# Substitutions in a nanobody against a gamma-butyrobetaine hydroxylase-like domain

Our target was the gamma-butyrobetaine hydroxylase-like N-terminal domain-containing protein from Candidatus Lambdaproteobacteria.

Target sequence: MARMPLQFRTKEVFYDGKVNILYQDGTLARFEYFSLRCACVCASCVDEVSGEKILDDSKVAKDIHPLDSAYVGNYGLRIHWSDGHDTGIYNFRWLRESFPHESEKVN

Starting nanobody, numbered sequentially along the chain: QVQLVESGGGLVRTGGSLRLSCAASGSSIRNFVAKWYRQAPGLQREWIATINPFGETTYASSVEGRFTGSRENEETVYLYLNNLEPEDTAVYYCEVILPNSPDYYWGQGTQVTVSS

Modelled complex:
Amino acid sequence: MARMPLQFRTKEVFYDGKVNILYQDGTLARFEYFSLRCACVCASCVDEVSGEKILDDSKVAKDIHPLDSAYVGNYGLRIHWSDGHDTGIYNFRWLRESFPHESEKVN
Amino acid sequence: QVQLVESGGGLVRTGGSLRLSCAASGSSIRNFVAKWYRQAPGLQREWIATINPFGETTYASSVEGRFTGSRENEETVYLYLNNLEPEDTAVYYCEVILPNSPDYYWGQGTQVTVSS
């Protein structure tokens, strides 16, 4: 496995009402909690066979927030959400590539 | 393991069109991000398009308006190359980024040659 490029490795992950991911190339991605919870692609949120979204965004509480989180290796973040959901992994490169509009250079 | 196969390259005249495909297979290949690159002889590899899992695409300025990326299904993405010019001659590569794995994959590439 090739080493992940610097633009996809994190320097810092922090929480200030949003999930903030600072990448090693100085790019900061900021995700509203509600938006990130609704973007989960785990098997409970997206059908493994069809690829269709199972999660109904209207059922996610507007005050959804992380209870805790943990790195998964050096490539991803697992968040334990206030609705009890904890089965998704947010791959840092996948997040950056899937949502380019959420990122800006901040160095 | 994910296996990647690019295809659809070939020889085409100036102004012609081609459809490249990138087929990903293996376990847990749903919801991947696909990126297209090309490398012309003697030049650095150039990013040309990104297709996210939700159908949104972004393009390098060098190809915007001429190339169109699309997702056929959960395993296959296309890159439509229109109004080709000799300067588009290159080996075209697909890269796949999985949401649930640290791995990312490159294919061996498909040659596109545009003649005058």

Every structure and binding outcome here was predicted by computation, and none was measured.

## Threonine in place of Asn52

We began in CDR2, where threonine in place of Asn52 was predicted to strengthen binding, and this candidate became the parent. Threonine gave up asparagine's hydrogen bond to the backbone of target Ser98 but still rested against that residue. Nearby gains may have compensated: binder Phe54 reached Ser98, and binder Glu56 hydrogen-bonded to target His101.

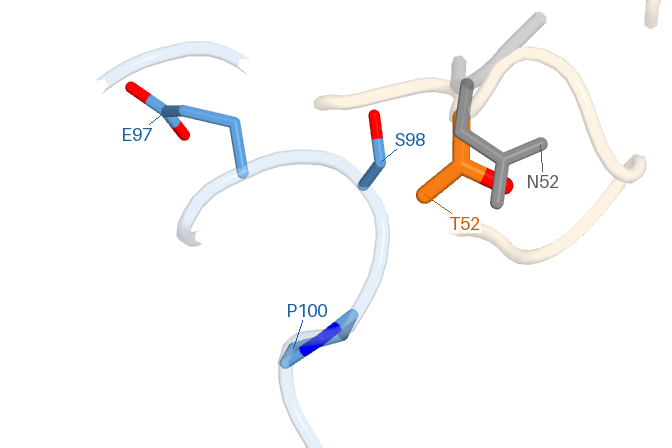
Threonine in place of Asn52 near target Glu97, Ser98 and Pro100, with the old side chain gray, the new one orange and target residues blue. In every panel, a dashed line is a polar contact in that particular model; the text follows the consensus of the predictions, so the two can differ.

## Isoleucine in place of Pro99

Isoleucine in place of Pro99, in CDR3, made a far poorer predicted binder, so the parent stayed. Proline had nestled against target Val41 and Trp94, with a backbone hydrogen bond to target Asn91. The candidate had no reliable docking position, suggesting that hydrophobicity could not replace the ring's shape.

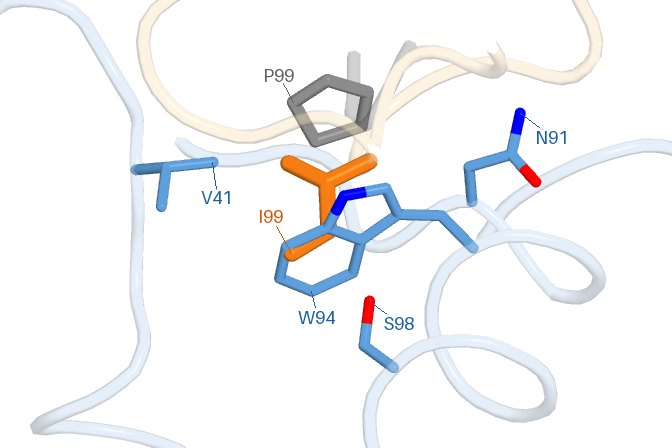
Isoleucine in place of Pro99, laid onto the parent's pose, near target Val41, Asn91 and Trp94.

## Leucine in place of Pro53

Leucine in place of Pro53 was predicted to weaken binding sharply and was dropped. This CDR2 proline had lain against target Trp94 and Ser98, while the leucine version could not be placed with confidence. Losing proline's backbone restraint may have unsettled the loop.

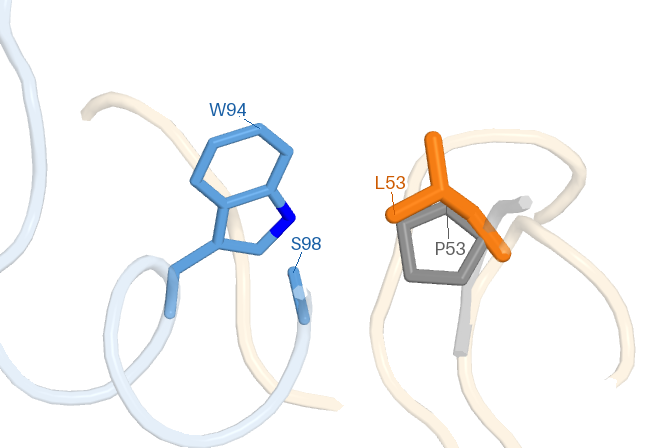
Leucine in place of Pro53, with target Trp94 and Ser98.

## Methionine in place of Asn100

With methionine in place of Asn100, we had a better predicted binder and a new parent. The CDR3 asparagine had only grazed target Val41, Cys42, Tyr75 and Ile89. Methionine settled against target Val41, Cys42, Gly88 and Ile89, a largely nonpolar patch that probably suited its flexible, greasy side chain.

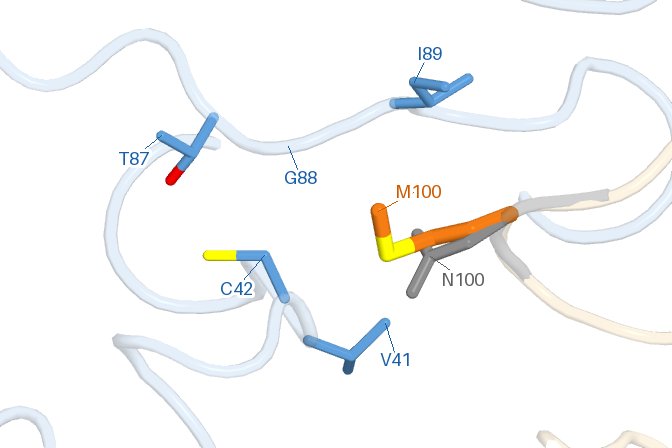
Methionine in place of Asn100 among target Val41, Cys42, Gly88 and Ile89.

## Isoleucine in place of Thr52, valine in place of Pro99

Isoleucine in place of Thr52, together with valine in place of Pro99, greatly weakened predicted binding, and neither was kept. No dependable complex emerged to compare with threonine's contact on target Ser98 or proline's on target Val41 and Trp94. Proline's loss was a natural suspect, but the pair could not be separated.

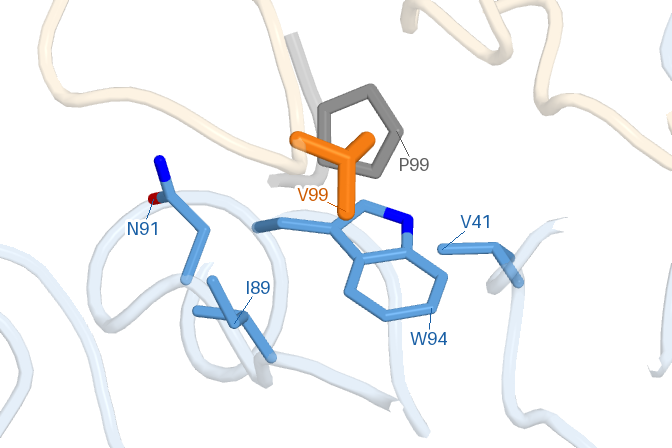
Valine in place of Pro99, with target Val41, Asn91 and Trp94.

## Leucine in place of Phe54

Leucine in place of Phe54 was predicted to strengthen binding and was carried forward. The CDR2 phenylalanine had touched target Trp94, Ser98 and Phe99, whereas leucine only brushed Phe99.

So why might less contact help? Perhaps the smaller side chain let the nanobody reseat. Binder Arg30 traded a hydrogen bond to target Val49's backbone for a salt bridge with target Glu52. Binder Asn31 bonded to target Gly51's backbone, and binder Glu74 left that glycine.

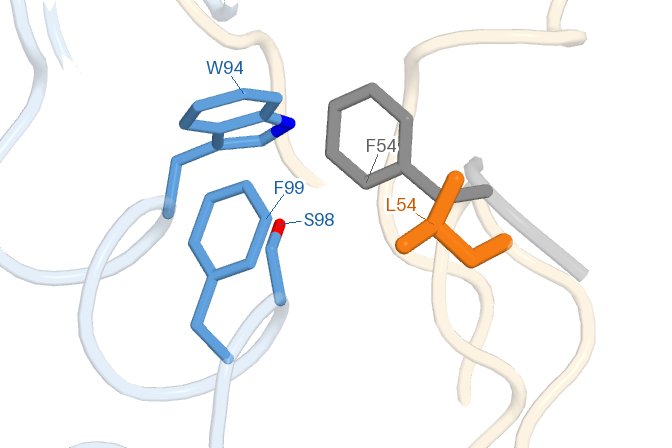
Leucine in place of Phe54, with target Trp94, Ser98 and Phe99.

## Arginine in place of Ser28

In CDR1, arginine in place of Ser28 gave a poorer predicted binder, leaving the parent unchanged. Serine had sat against target Ser50 and hydrogen-bonded to its backbone. Arginine bonded to target Val49's backbone instead, and binder Arg30 and Asn31 lost their new polar links. The long side chain may have disturbed the fit between these loops.

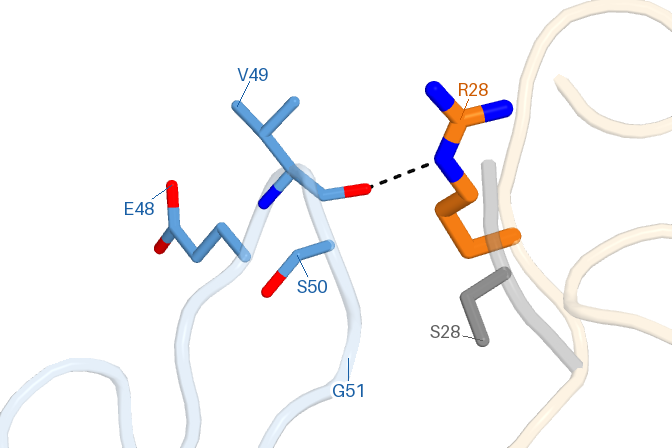
Arginine in place of Ser28 beside target Val49, Ser50 and Gly51.

## Valine in place of Glu56, arginine in place of Pro99

Combining valine in place of Glu56 with arginine in place of Pro99 produced a much poorer predicted binder, which was discarded. Its placement on the target was uncertain. Valine could not supply glutamate's hydrogen bond to target His101, and arginine put a charge where proline had met target Val41 and Trp94. Either could have contributed.

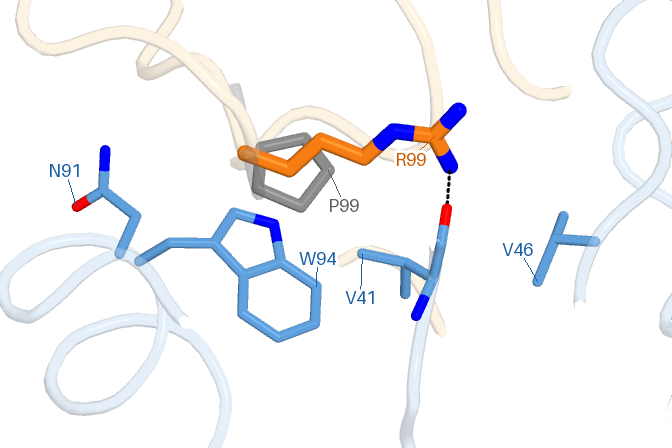
Arginine in place of Pro99, with target Val41, Asn91 and Trp94.

## Glutamate in place of Pro102

Predicted binding weakened with glutamate in place of Pro102, so this CDR3 proline stayed. Glutamate preserved the contact with target Tyr75 and added target Met1, but gained no charged partner. Meanwhile, binder Arg30 lost its salt bridge and binder Asn31 its bond to target Gly51, hinting at a wider shift.

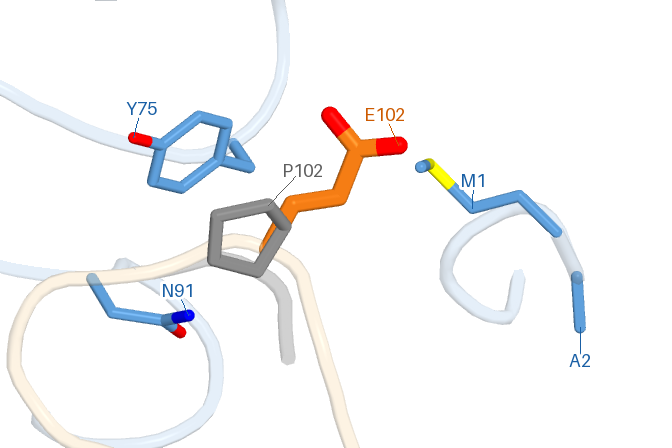
Glutamate in place of Pro102 near target Met1 and Tyr75.

## Valine in place of Pro53

Valine in place of Pro53 was a far poorer predicted binder and was set aside. It touched target Trp94 and Ser98 just as proline had, so the contacts did not explain the drop. Alongside the leucine result, this suggested that proline's backbone geometry mattered.

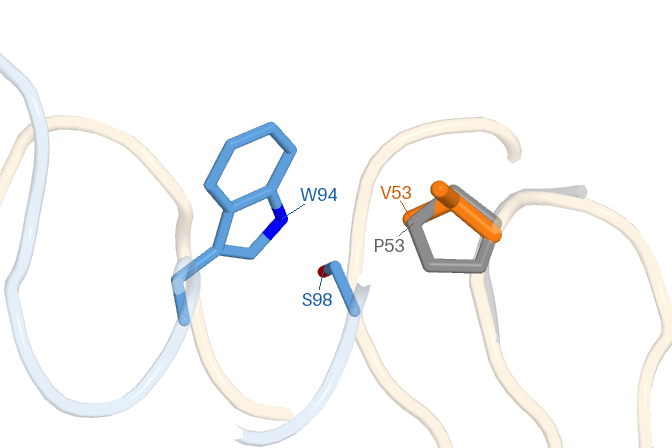
Valine in place of Pro53, with target Trp94 and Ser98.

## Isoleucine in place of Ser28, asparagine in place of Met100

Isoleucine in place of Ser28, paired with asparagine in place of Met100, was predicted to weaken binding considerably, and the parent stood. Isoleucine lost serine's hold on target Ser50. Asparagine exchanged methionine's broad nonpolar contact for a hydrogen bond to target Val41's backbone. Binder Arg30 and Asn31 also lost their polar links to target Glu52 and Gly51, leaving several possible causes.

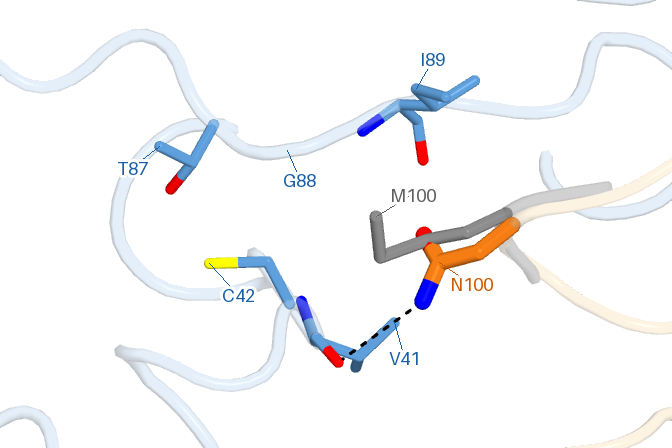
Asparagine in place of Met100, with target Val41, Cys42, Gly88 and Ile89.

## Glutamine in place of Glu56

Glutamine in place of Glu56 markedly weakened predicted binding and was not retained. Glutamate had hydrogen-bonded to target His101, but glutamine merely skimmed it and target Ser98. Binder Arg30 also swung from target Glu52 toward the backbones of target Glu48 and Val49. Since the two side chains are similar in size, the carboxylate was probably what counted.

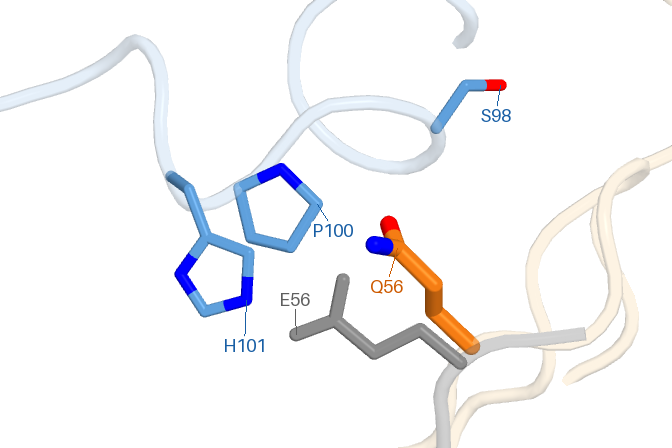
Glutamine in place of Glu56 near target Ser98 and His101.

## Asparagine in place of Thr52 and of Met100

Asparagine in place of both Thr52 and Met100 restored two starting residues and gave a much poorer predicted binder, so the parent remained. The asparagines hydrogen-bonded to the backbones of target Ser98 and Val41, respectively. Those bonds apparently could not repay the loss of methionine's wider packing and of binder Glu56's bond to target His101.

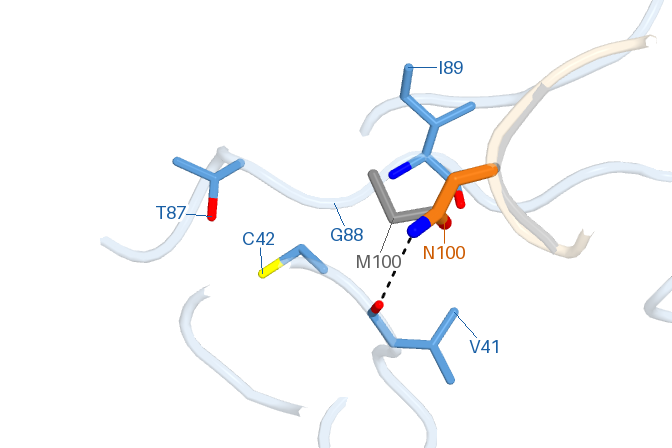
Asparagine in place of Met100, shown with target Val41, Cys42 and Ile89.

## Valine in place of Ala34, glutamine in place of Tyr104

Valine in place of Ala34, with glutamine in place of Tyr104, was predicted to strengthen binding, and both entered the parent. Neither alanine nor valine touched the target consistently in CDR1. Nor had the CDR3 tyrosine, and glutamine only just reached target Arg93. Binder Arg30 even lost its salt bridge. The contacts left this gain unexplained, and neither substitution could be credited alone.

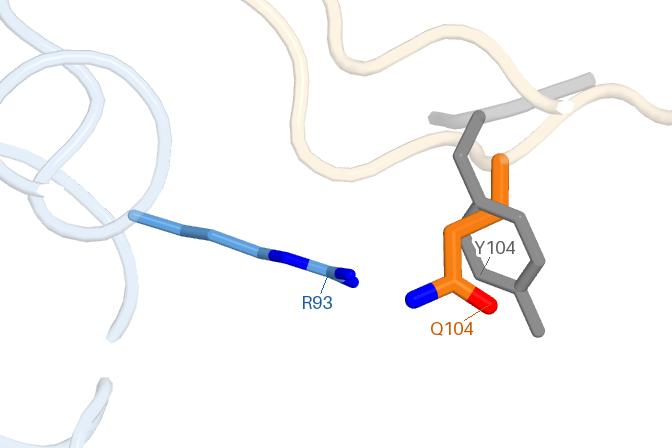
Glutamine in place of Tyr104 near target Arg93.

## Glutamate in place of Ile97, proline in place of Ser101

Predicted binding fell steeply with glutamate in place of Ile97 and proline in place of Ser101, and both were rejected. No trustworthy binding arrangement was found. Isoleucine had leaned on target Arg93 and Trp94, and serine's backbone had bonded to target Asn91. Burying a charge could have hurt, as could proline's lack of a backbone NH.

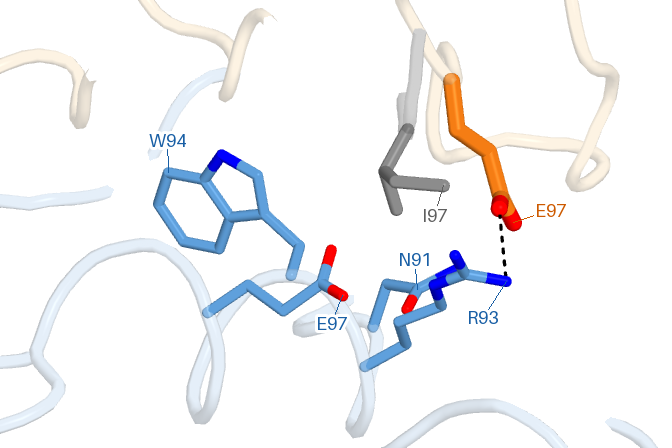
Glutamate in place of Ile97, with target Arg93 and Trp94.

## Isoleucine in place of Leu98

Isoleucine in place of Leu98 made a poorer predicted binder, so leucine stayed. The backbone hydrogen bond to target Asn91 survived. However, binder Met100 lost a backbone bond to target Tyr75, and binder Asn31 slipped off target Val41. Branching closer to the backbone may have nudged CDR3.

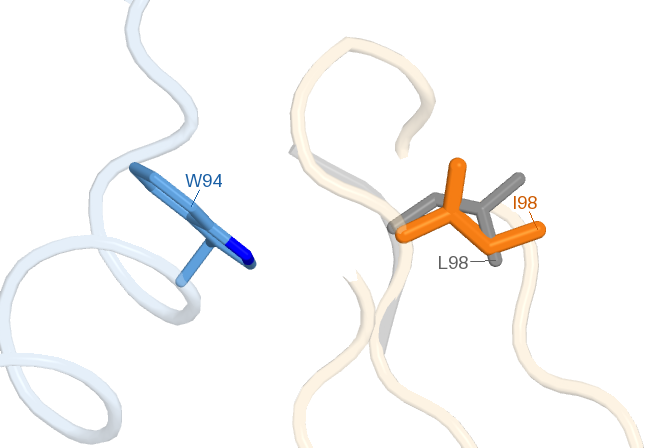
Isoleucine in place of Leu98, with target Trp94.

## Threonine in place of Val33

Threonine in place of Val33 was predicted to weaken binding greatly and was not adopted. This CDR1 valine had fitted against target Trp94, Glu97 and Ser98. Threonine replaced that packing with a hydrogen bond to Ser98, and binder Met100 lost its backbone bond to target Tyr75. A hydroxyl seemed a poor trade for a methyl here.

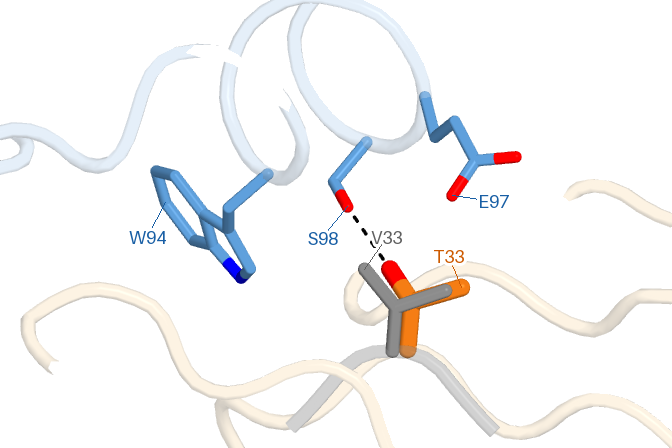
Threonine in place of Val33, with target Trp94, Glu97 and Ser98.

## Isoleucine in place of Val33, glutamine in place of Lys35

Isoleucine in place of Val33, plus glutamine in place of Lys35, yielded a far poorer predicted binder, and we kept the parent. Isoleucine retained valine's partners. Glutamine reduced lysine's salt bridge with target Glu97 to a hydrogen bond, although it also removed a positive charge near target Arg93. The lost bridge was a plausible cause, but crowding by isoleucine could not be excluded.

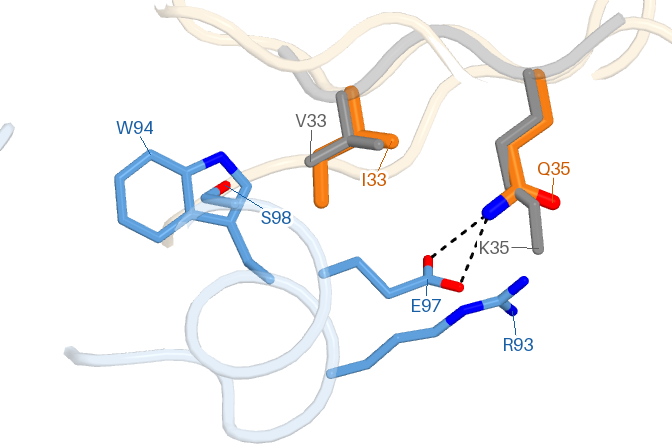
Isoleucine in place of Val33 and glutamine in place of Lys35, with target Arg93, Trp94, Glu97 and Ser98.

## The resulting design and the target's preferences

The best design carried Val34, Thr52, Leu54, Met100 and Gln104. It was a far better predicted binder than the starting nanobody, with a confidently modelled interface.

Final sequence: QVQLVESGGGLVRTGGSLRLSCAASGSSIRNFVVKWYRQAPGLQREWIATITPLGETTYASSVEGRFTGSRENEETVYLYLNNLEPEDTAVYYCEVILPMSPDQYWGQGTQVTVSS

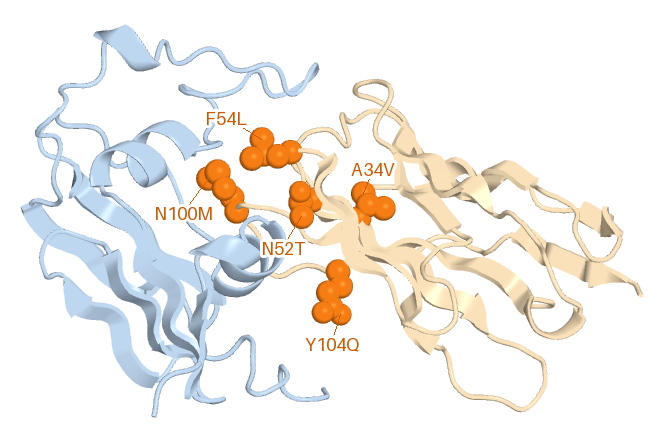
The final complex, with the target pale blue, the binder pale orange and side chains differing from the start as orange spheres.

So what did this target want? The predictions favored compact nonpolar groups around its Trp94, supplied by binder Val33, Pro53, Ile97 and Pro99, and a flexible hydrophobe, binder Met100, on its Val41, Cys42, Gly88 and Ile89 patch.

Around that core, the favored design paired binder Lys35 with target Glu97, binder Glu95 with target Arg93, and binder Glu56 with target His101. Its CDR3 backbone bonded to target Asn91, while small, polar binder Ser28 met target Ser50. Binder positions 52 and 54 did better with threonine and leucine than with asparagine and phenylalanine.

The predictions argued against replacing binder Pro53, Pro99 or Pro102, neutralizing binder Glu56, or swapping binder Leu98 for isoleucine. They also disfavored trading nonpolar packing at binder positions 33 and 100 for a hydrogen bond.